# Side-chain changes in a nanobody directed at a Myroides heavy-metal-associated domain

The starting design is a 115-residue nanobody that sits against the strands of a heavy-metal-associated domain-containing protein from Myroides. All structures and binding outcomes described here are predictions from modelled complexes, not measurements. Residues are numbered sequentially along each chain, without an antibody numbering scheme.

Target: MSHDILKVSGNCEMCKSRIEKAAKSIKGVYSANWDVKAKVIHLDFDSKTTSKSNISKAIAKVGHDTELDKASKAAYDNLPSCCLYDR

Starting design: QVQLQESGGGLVQPGGSLRLSCAASGSSIIFYYMGWYRQPPGKQREWVATISRSGNTVYADSVKGRFAISRDNAKNTVYLQMNDLKPEDTAVYYCNARRGSATSWGQGTQVTVSS

This is the structural model for those sequences.
Amino acid sequence: MSHDILKVSGNCEMCKSRIEKAAKSIKGVYSANWDVKAKVIHLDFDSKTTSKSNISKAIAKVGHDTELDKASKAAYDNLPSCCLYDR
Amino acid sequence: QVQLQESGGGLVQPGGSLRLSCAASGSSIIFYYMGWYRQPPGKQREWVATISRSGNTVYADSVKGRFAISRDNAKNTVYLQMNDLKPEDTAVYYCNARRGSATSWGQGTQVTVSS
């Protein structure tokens, strides 16, 4: 069981839901909690099944930059207007 | 559930060092992500550092390289070693414990960096 932290860009509670849903969609993730003030996600996962890198890619895929992966322009532009964080 | 008490604050000159402690009771910190936040005079509380249950750390850019968060699970205590302190580090420092969506805060300890 790994317990790790990843910086993730976002503005609001809608971002929190999207970010956490993306992280939890990865097999082996038990818990994902994004802190809107700190802009970090707390990740509890099975390191034999997945990795922080894989989880980071999943988050970027839904439009949210992480310290490891940038979202594509298309994914970012597809976010609701209230979720368009400064990049 | 978990109760947190900060200590170690004080007055220090620029360039100096302080070590803050956060003693936990009521539950073991092994279940929690632990962190430090600070509230500068007249400003909102801002995040400083977080340490995972496995000891992985992340820092705000403003303190990276100068501050070090650590945990001693046996003593049920979290520390913040603050080096090369600057006047902008002046704030009330709060310890924080997180388990899922549940959050607990300490009462804070004042750090003042002034010549």

The binder's CDR2 runs along target residues H3 to K7, while Y33 in CDR1 reaches target I5 and H42 to D44. From the framework, W47 rests on target K7, A38 and V40, D61 pairs with target K7, and Y37 hydrogen bonds to target D35. R98 in CDR3 also meets target D35. This is the first working design, the reference that stands until a candidate surpasses it.

## 1. Y33D, R53Y and S54G

Y33D, R53Y and S54G together give a worse predicted binder. Binder Y33 lies against target I5 and H42 and hydrogen bonds to target D44 and the L43 backbone, while binder R53 and S54 meet target H3. The candidate has no reliable placement. An aspartate near target D44 could be repelled, but the three changes cannot be separated.

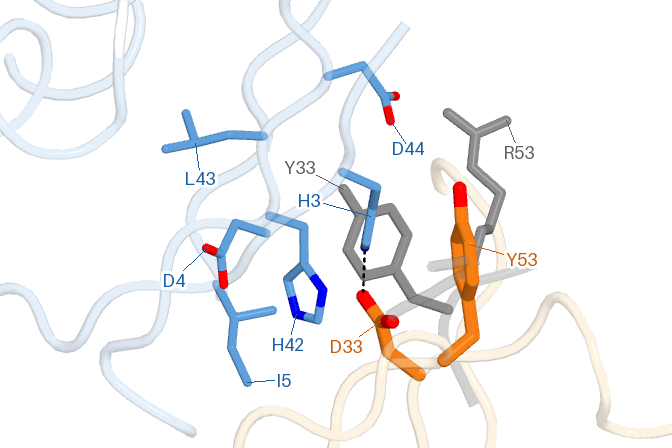
Y33D and R53Y near target H3, I5, H42 and D44, with old side chains gray, new ones orange and target residues blue. Only one of the repeated predictions is pictured each time, with dashes for its possible hydrogen bonds; some don't hold up in repeat predictions, and the text doesn't count them.

## 2. Y33H

The Y33H mutant looks like a step backward in predicted binding, and its position on the target is uncertain. Histidine keeps a polar aromatic ring but is shorter than tyrosine. It probably cannot both cover target I5 and reach target L43 and D44.

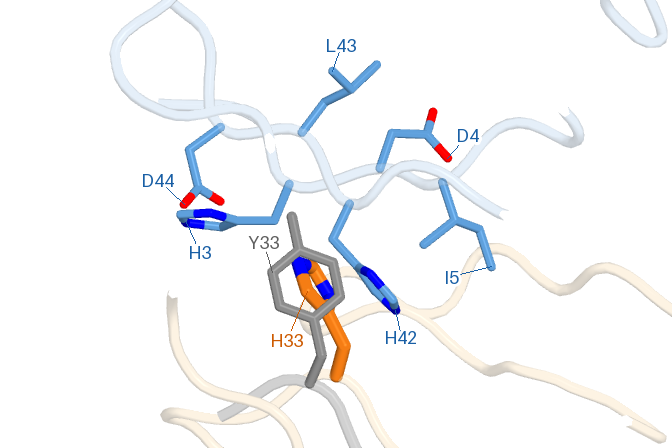
Y33H beside target I5, H42, L43 and D44.

## 3. I51G, S54L and Y59D

There is reason to expect that I51G, S54L and Y59D, all in CDR2, make binding weaker. Originally, I51 grazes target I5, S54 hydrogen bonds to the target H3 backbone, and the Y59 backbone bonds to target K7. No dependable complex emerges afterward. Removing the isoleucine side chain might loosen the loop, although no single change can be blamed.

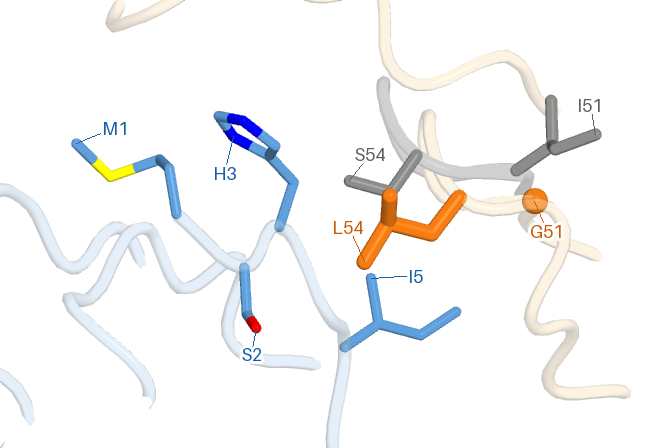
S54L and I51G with target M1, S2, H3 and I5.

## 4. Y33L

For variant Y33L, predicted affinity is far lower than for the working design, and the model cannot settle on a binding mode. Leucine is hydrophobic enough to suit target I5, but lacks the flat ring and the hydroxyl. Hydrophobicity alone appears insufficient at this position.

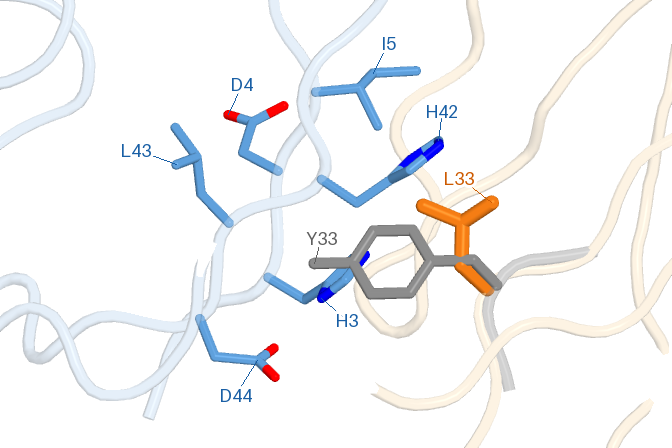
Y33L facing target I5, H42, L43 and D44.

## 5. G100Y

Against the target, the G100Y variant is predicted to perform far worse than the working design. This CDR3 glycine only brushes target N33, yet with tyrosine the complex becomes poorly defined. Glycine may permit a close approach or a backbone conformation that larger residues disfavor.

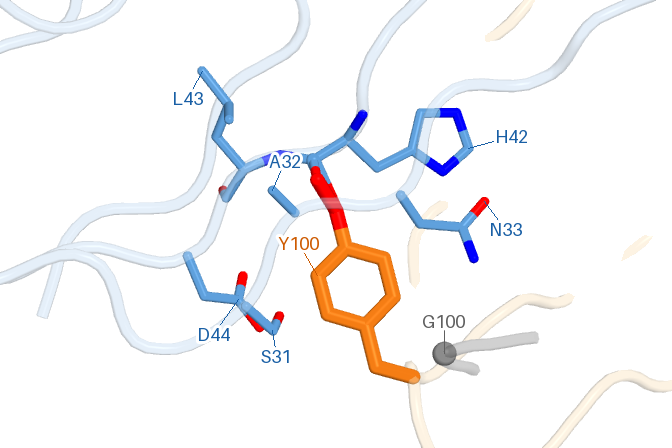
G100Y near target S31, A32 and N33.

## 6. S54D

If S54D is made, binding is predicted to be far better. Like serine, the CDR2 aspartate lies against target H3 and hydrogen bonds to its backbone, and binder Y33 now also touches that histidine. So little difference in contacts does not explain the size of the gain. The negative charge may complement target H3 or the nearby amino terminus. This candidate becomes the working design.

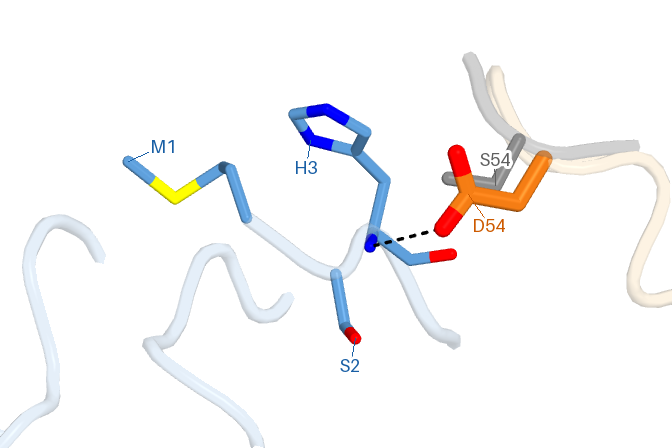
S54D beside target M1, S2 and H3.

## 7. S28T, R53K and V58L

S28T, R53K and V58L together yield a better predicted binder. Position 28 in CDR1 makes no lasting target contact as either residue. In CDR2, lysine 53 keeps the arginine's contact with target H3 and adds a salt bridge to target D44. Leucine 58 retains the valine's contacts with target I5 and K7 and extends to L6 and V40. Charge pairing and fuller hydrophobic coverage are both plausible contributors, but neither is isolated. All three changes are carried forward.

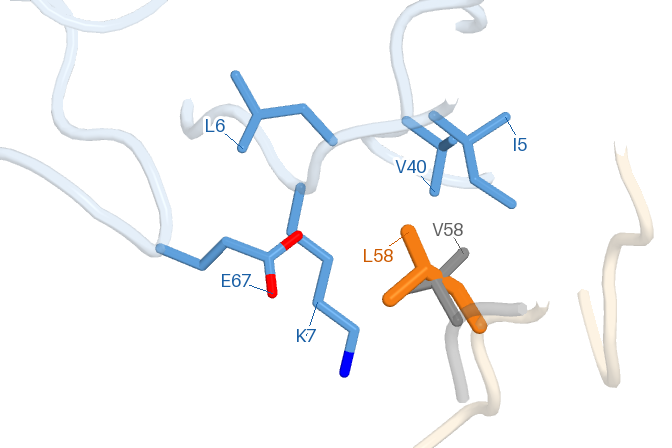
V58L among target I5, L6, K7 and V40.

## 8. R98F

The R98F mutant looks like an improvement in predicted binding. Phenylalanine lies against target D35 and H42, as arginine does, but gives up the salt bridge to D35. Binder S52 also gains contact with target D4. A ring beside target H42 may be worth more than an exposed ion pair that competes with water. The change joins the working design.

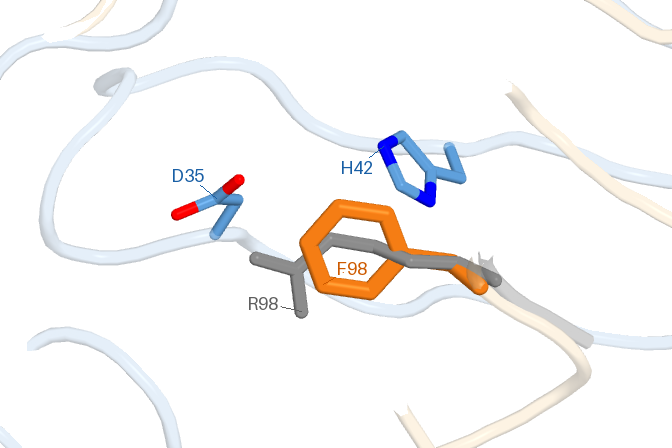
R98F against target D35 and H42.

## 9. Y33I, T57W and G100I

Y33I, T57W and G100I are expected to make binding much weaker. In the working design, Y33 bridges target I5 and D44, T57 skims target I5, and the G100 backbone now hydrogen bonds to target N33. The candidate cannot be placed with confidence. Earlier losses at positions 33 and 100 suggest more than one possible cause.

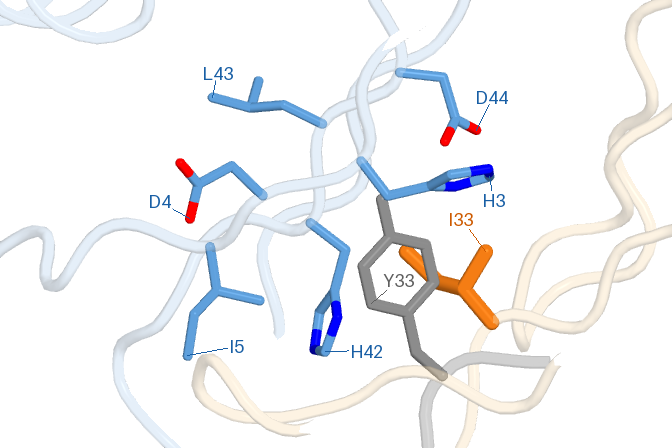
Y33I near target I5, H42, L43 and D44.

## 10. T57L

Variant T57L has a far lower predicted affinity than the working design. Both residues make only glancing contact with target I5, and binder S52 loses its contact with target D4. The contacts hardly account for so large a drop. Threonine, which favors extended backbone conformations, may help maintain the shape of CDR2.

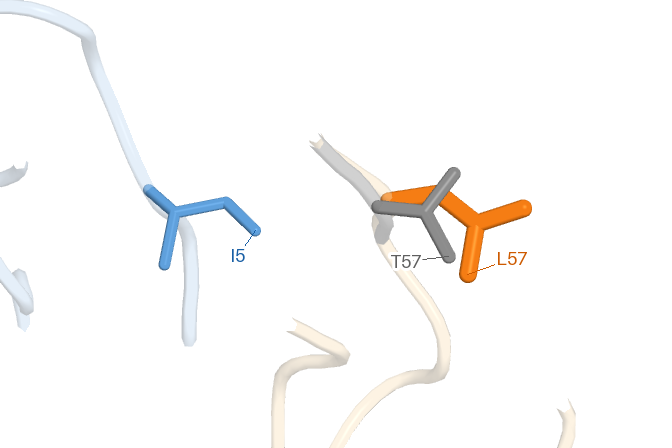
T57L next to target I5.

## 11. K53R, G55N and F98R

The variant carrying K53R, G55N and F98R is predicted to perform worse than the working design. Arginine 53 stays on target H3 without the salt bridge to target D44, position 55 remains clear of the target, and arginine 98 recovers its salt bridge to target D35. Binder S52 lets go of target D4. The result is consistent with the preference for phenylalanine in candidate 8, though it does not isolate that change.

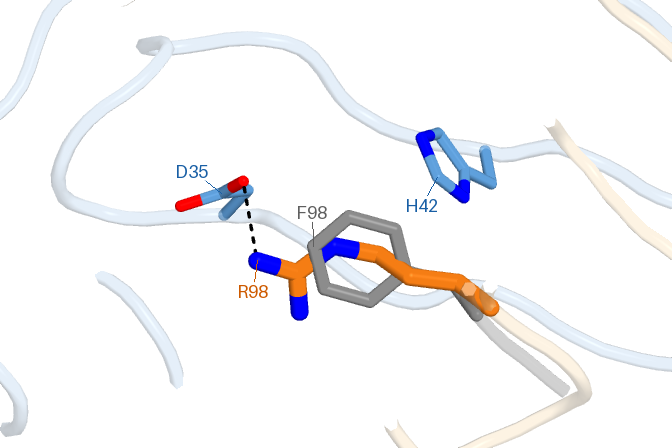
F98R at target D35 and H42.

## 12. T50I

With T50I, the model indicates that binding is likely to be poorer. Isoleucine keeps this CDR2 position's contact with target I5 and adds target H42, while binder S52 loses target D4. The larger side chain may nudge the neighboring strands out of their preferred fit.

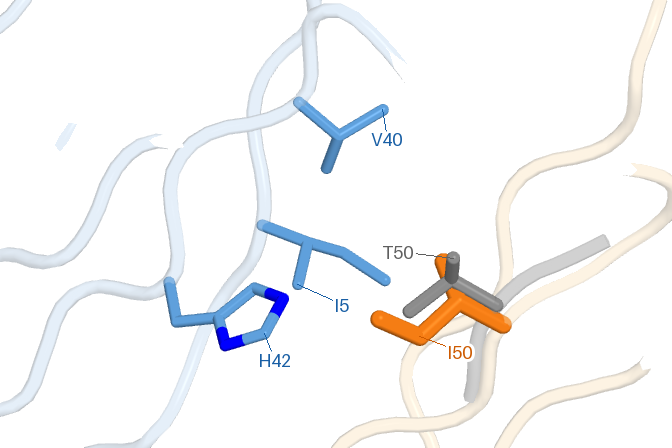
T50I near target I5, V40 and H42.

## 13. K53I, G100F and S101A

K53I, G100F and S101A make a worse predicted binder. Isoleucine 53 still touches target H3 but cannot form a salt bridge with target D44. Phenylalanine 100 loses the backbone hydrogen bond to target N33 and has no stable contact, while position 101 continues to graze that asparagine. Binder F98 shifts its contact from target D35 to N33. Lost polar interactions and a rearranged CDR3 could each contribute.

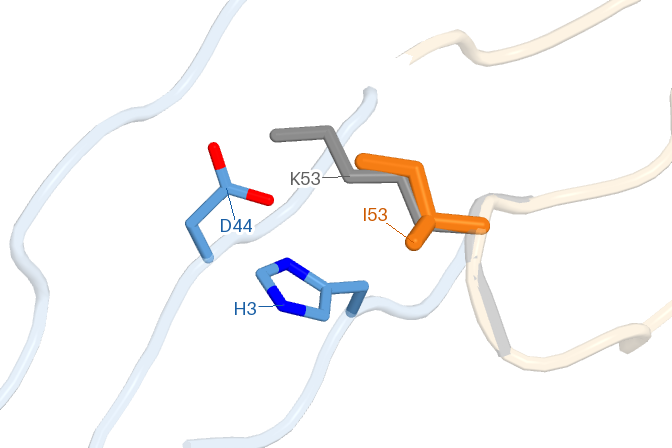
K53I with target H3 and D44.

## 14. K53R

The K53R mutant looks about even with the working design in predicted binding. Arginine exchanges the salt bridge to target D44 for a hydrogen bond to target H3, and binder D54 gains a further bond to that histidine. These interactions may compensate for one another, which also makes K53R an unlikely sole cause of the loss in candidate 11. Lysine is retained.

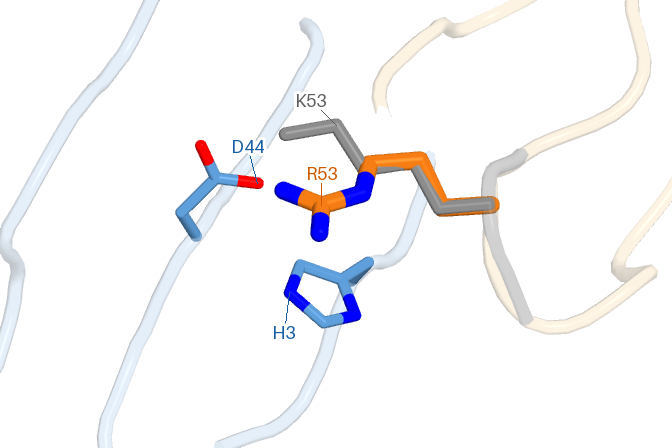
K53R beside target H3 and D44.

## 15. T50H

T50H is expected to weaken binding. Histidine leaves target I5 for D35, V40 and H42, and hydrogen bonds to the last of these. Binder N56 also loses contact with target I5. As with isoleucine, a larger residue reaches more of the target without benefit, suggesting that this space suits the compact threonine.

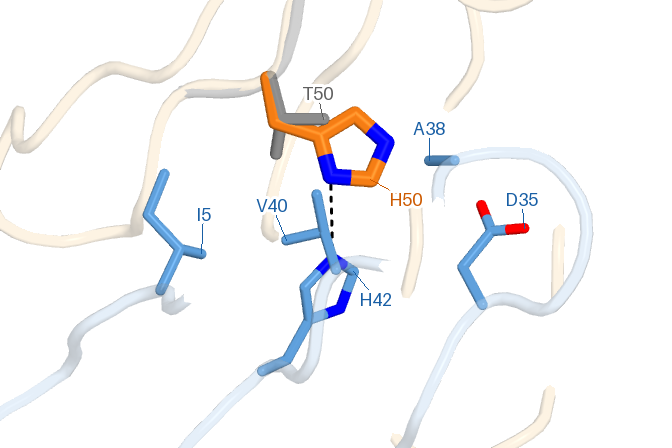
T50H among target I5, D35, V40 and H42.

## 16. S52F, L58K and S101M

For the variant with S52F, L58K and S101M, predicted affinity is far lower. Binder S52 normally hydrogen bonds to the target H3 backbone and fits against D4 and I5, L58 covers the patch around target I5 and V40, and S101 only skims target N33. No trustworthy arrangement is found for the candidate. Phenylalanine may crowd the target strand, and lysine would bring positive charge close to target K7.

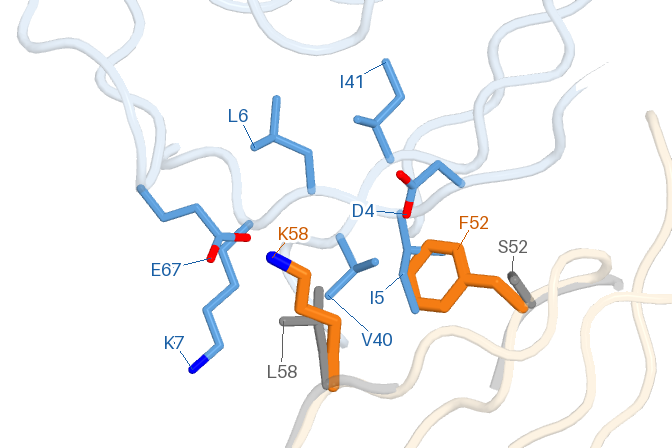
L58K and S52F, overlaid on the earlier design's pose, with target D4, I5, K7 and V40.

## 17. S52L, L58K and Y59D

With S52L, L58K and Y59D, the binder is predicted to perform far worse than the working design, again without a well-defined complex. The changes remove the serine hydroxyl near target H3, put a charge at the hydrophobic patch, and alter the residue whose backbone bonds to target K7. Candidates 16 and 17 share both L58K and a bulky residue at position 52, so those effects remain entangled.

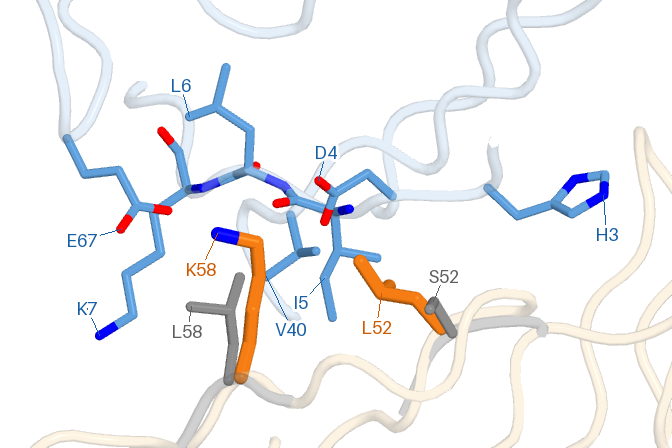
L58K and S52L, superimposed on the earlier design's pose, with target H3, I5, K7 and V40.

## 18. Y33A

If Y33A is made, binding is expected to be far poorer, and the binder's placement becomes doubtful. A methyl group can replace neither the ring against target I5 and H42 nor the hydrogen bonds to target L43 and D44. Since alanine adds no bulk, the loss probably reflects what tyrosine supplies.

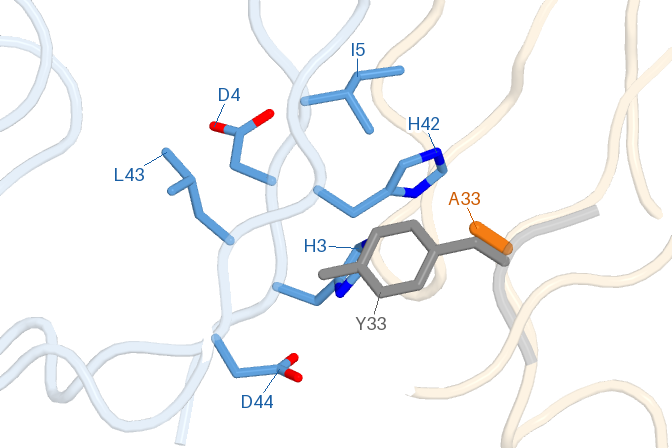
Y33A opposite target I5, H42, L43 and D44.

## 19. F98W

F98W: essentially no change in predicted binding. Tryptophan rests against target D35 and H42 just as phenylalanine does. The site appears to accommodate either aromatic residue, and the larger one finds no additional partner. Phenylalanine stays.

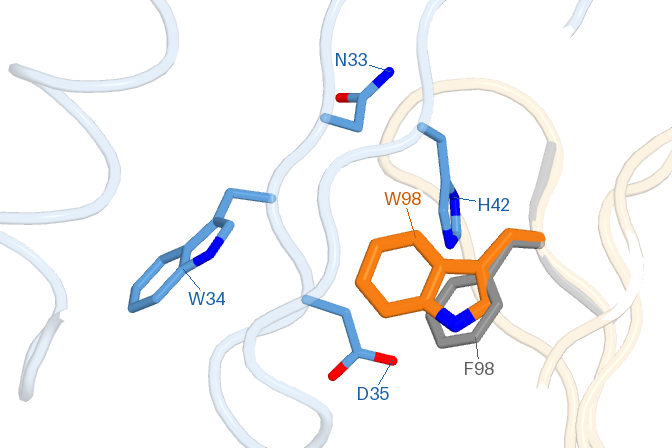
F98W near target N33, W34, D35 and H42.

## The resulting design and what the target favors

The best design overall is candidate 8, which carries S28T, R53K, S54D, V58L and R98F. Its modelled interface is confident, and its predicted binding is far better than that of the starting design.

Final design: QVQLQESGGGLVQPGGSLRLSCAASGSTIIFYYMGWYRQPPGKQREWVATISKDGNTLYADSVKGRFAISRDNAKNTVYLQMNDLKPEDTAVYYCNAFRGSATSWGQGTQVTVSS

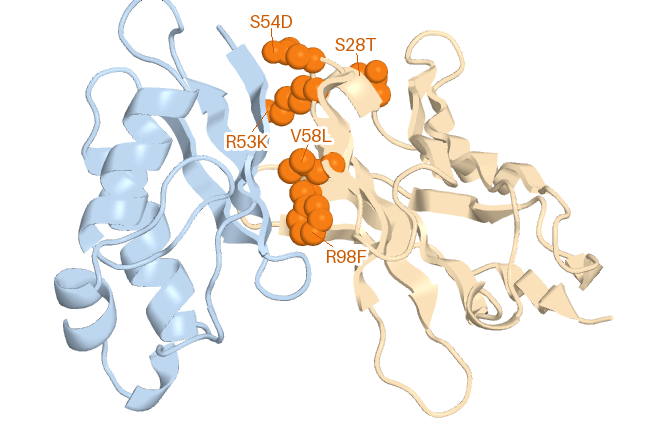
The whole final complex, with the target pale blue, the binder pale orange and side chains that differ from the start as orange spheres.

The predictions favor a binder that keeps tyrosine at position 33, combining a ring over target I5 and H42 with hydrogen bonds to target L43 and D44. Beside target H3, they favor aspartate at binder position 54, the largest single gain, and accept lysine or arginine at 53. Against target D35 and H42, an aromatic residue at 98 is preferred to arginine despite the lost salt bridge. Leucine at 58 and the small serine at 52 appear to suit the target strand around I5, although both are tested only in combinations. The binder's framework contacts through Y37, W47 and D61 persist but are untested.

The predictions disfavor replacing binder Y33, enlarging T50 or T57, and putting bulk at G100. Every candidate that alters Y59 or I51 also fares worse, with the cause unresolved. Overall, the modelled interface rewards a close fit along the target's strands, and neither an added contact nor a salt bridge guarantees a gain.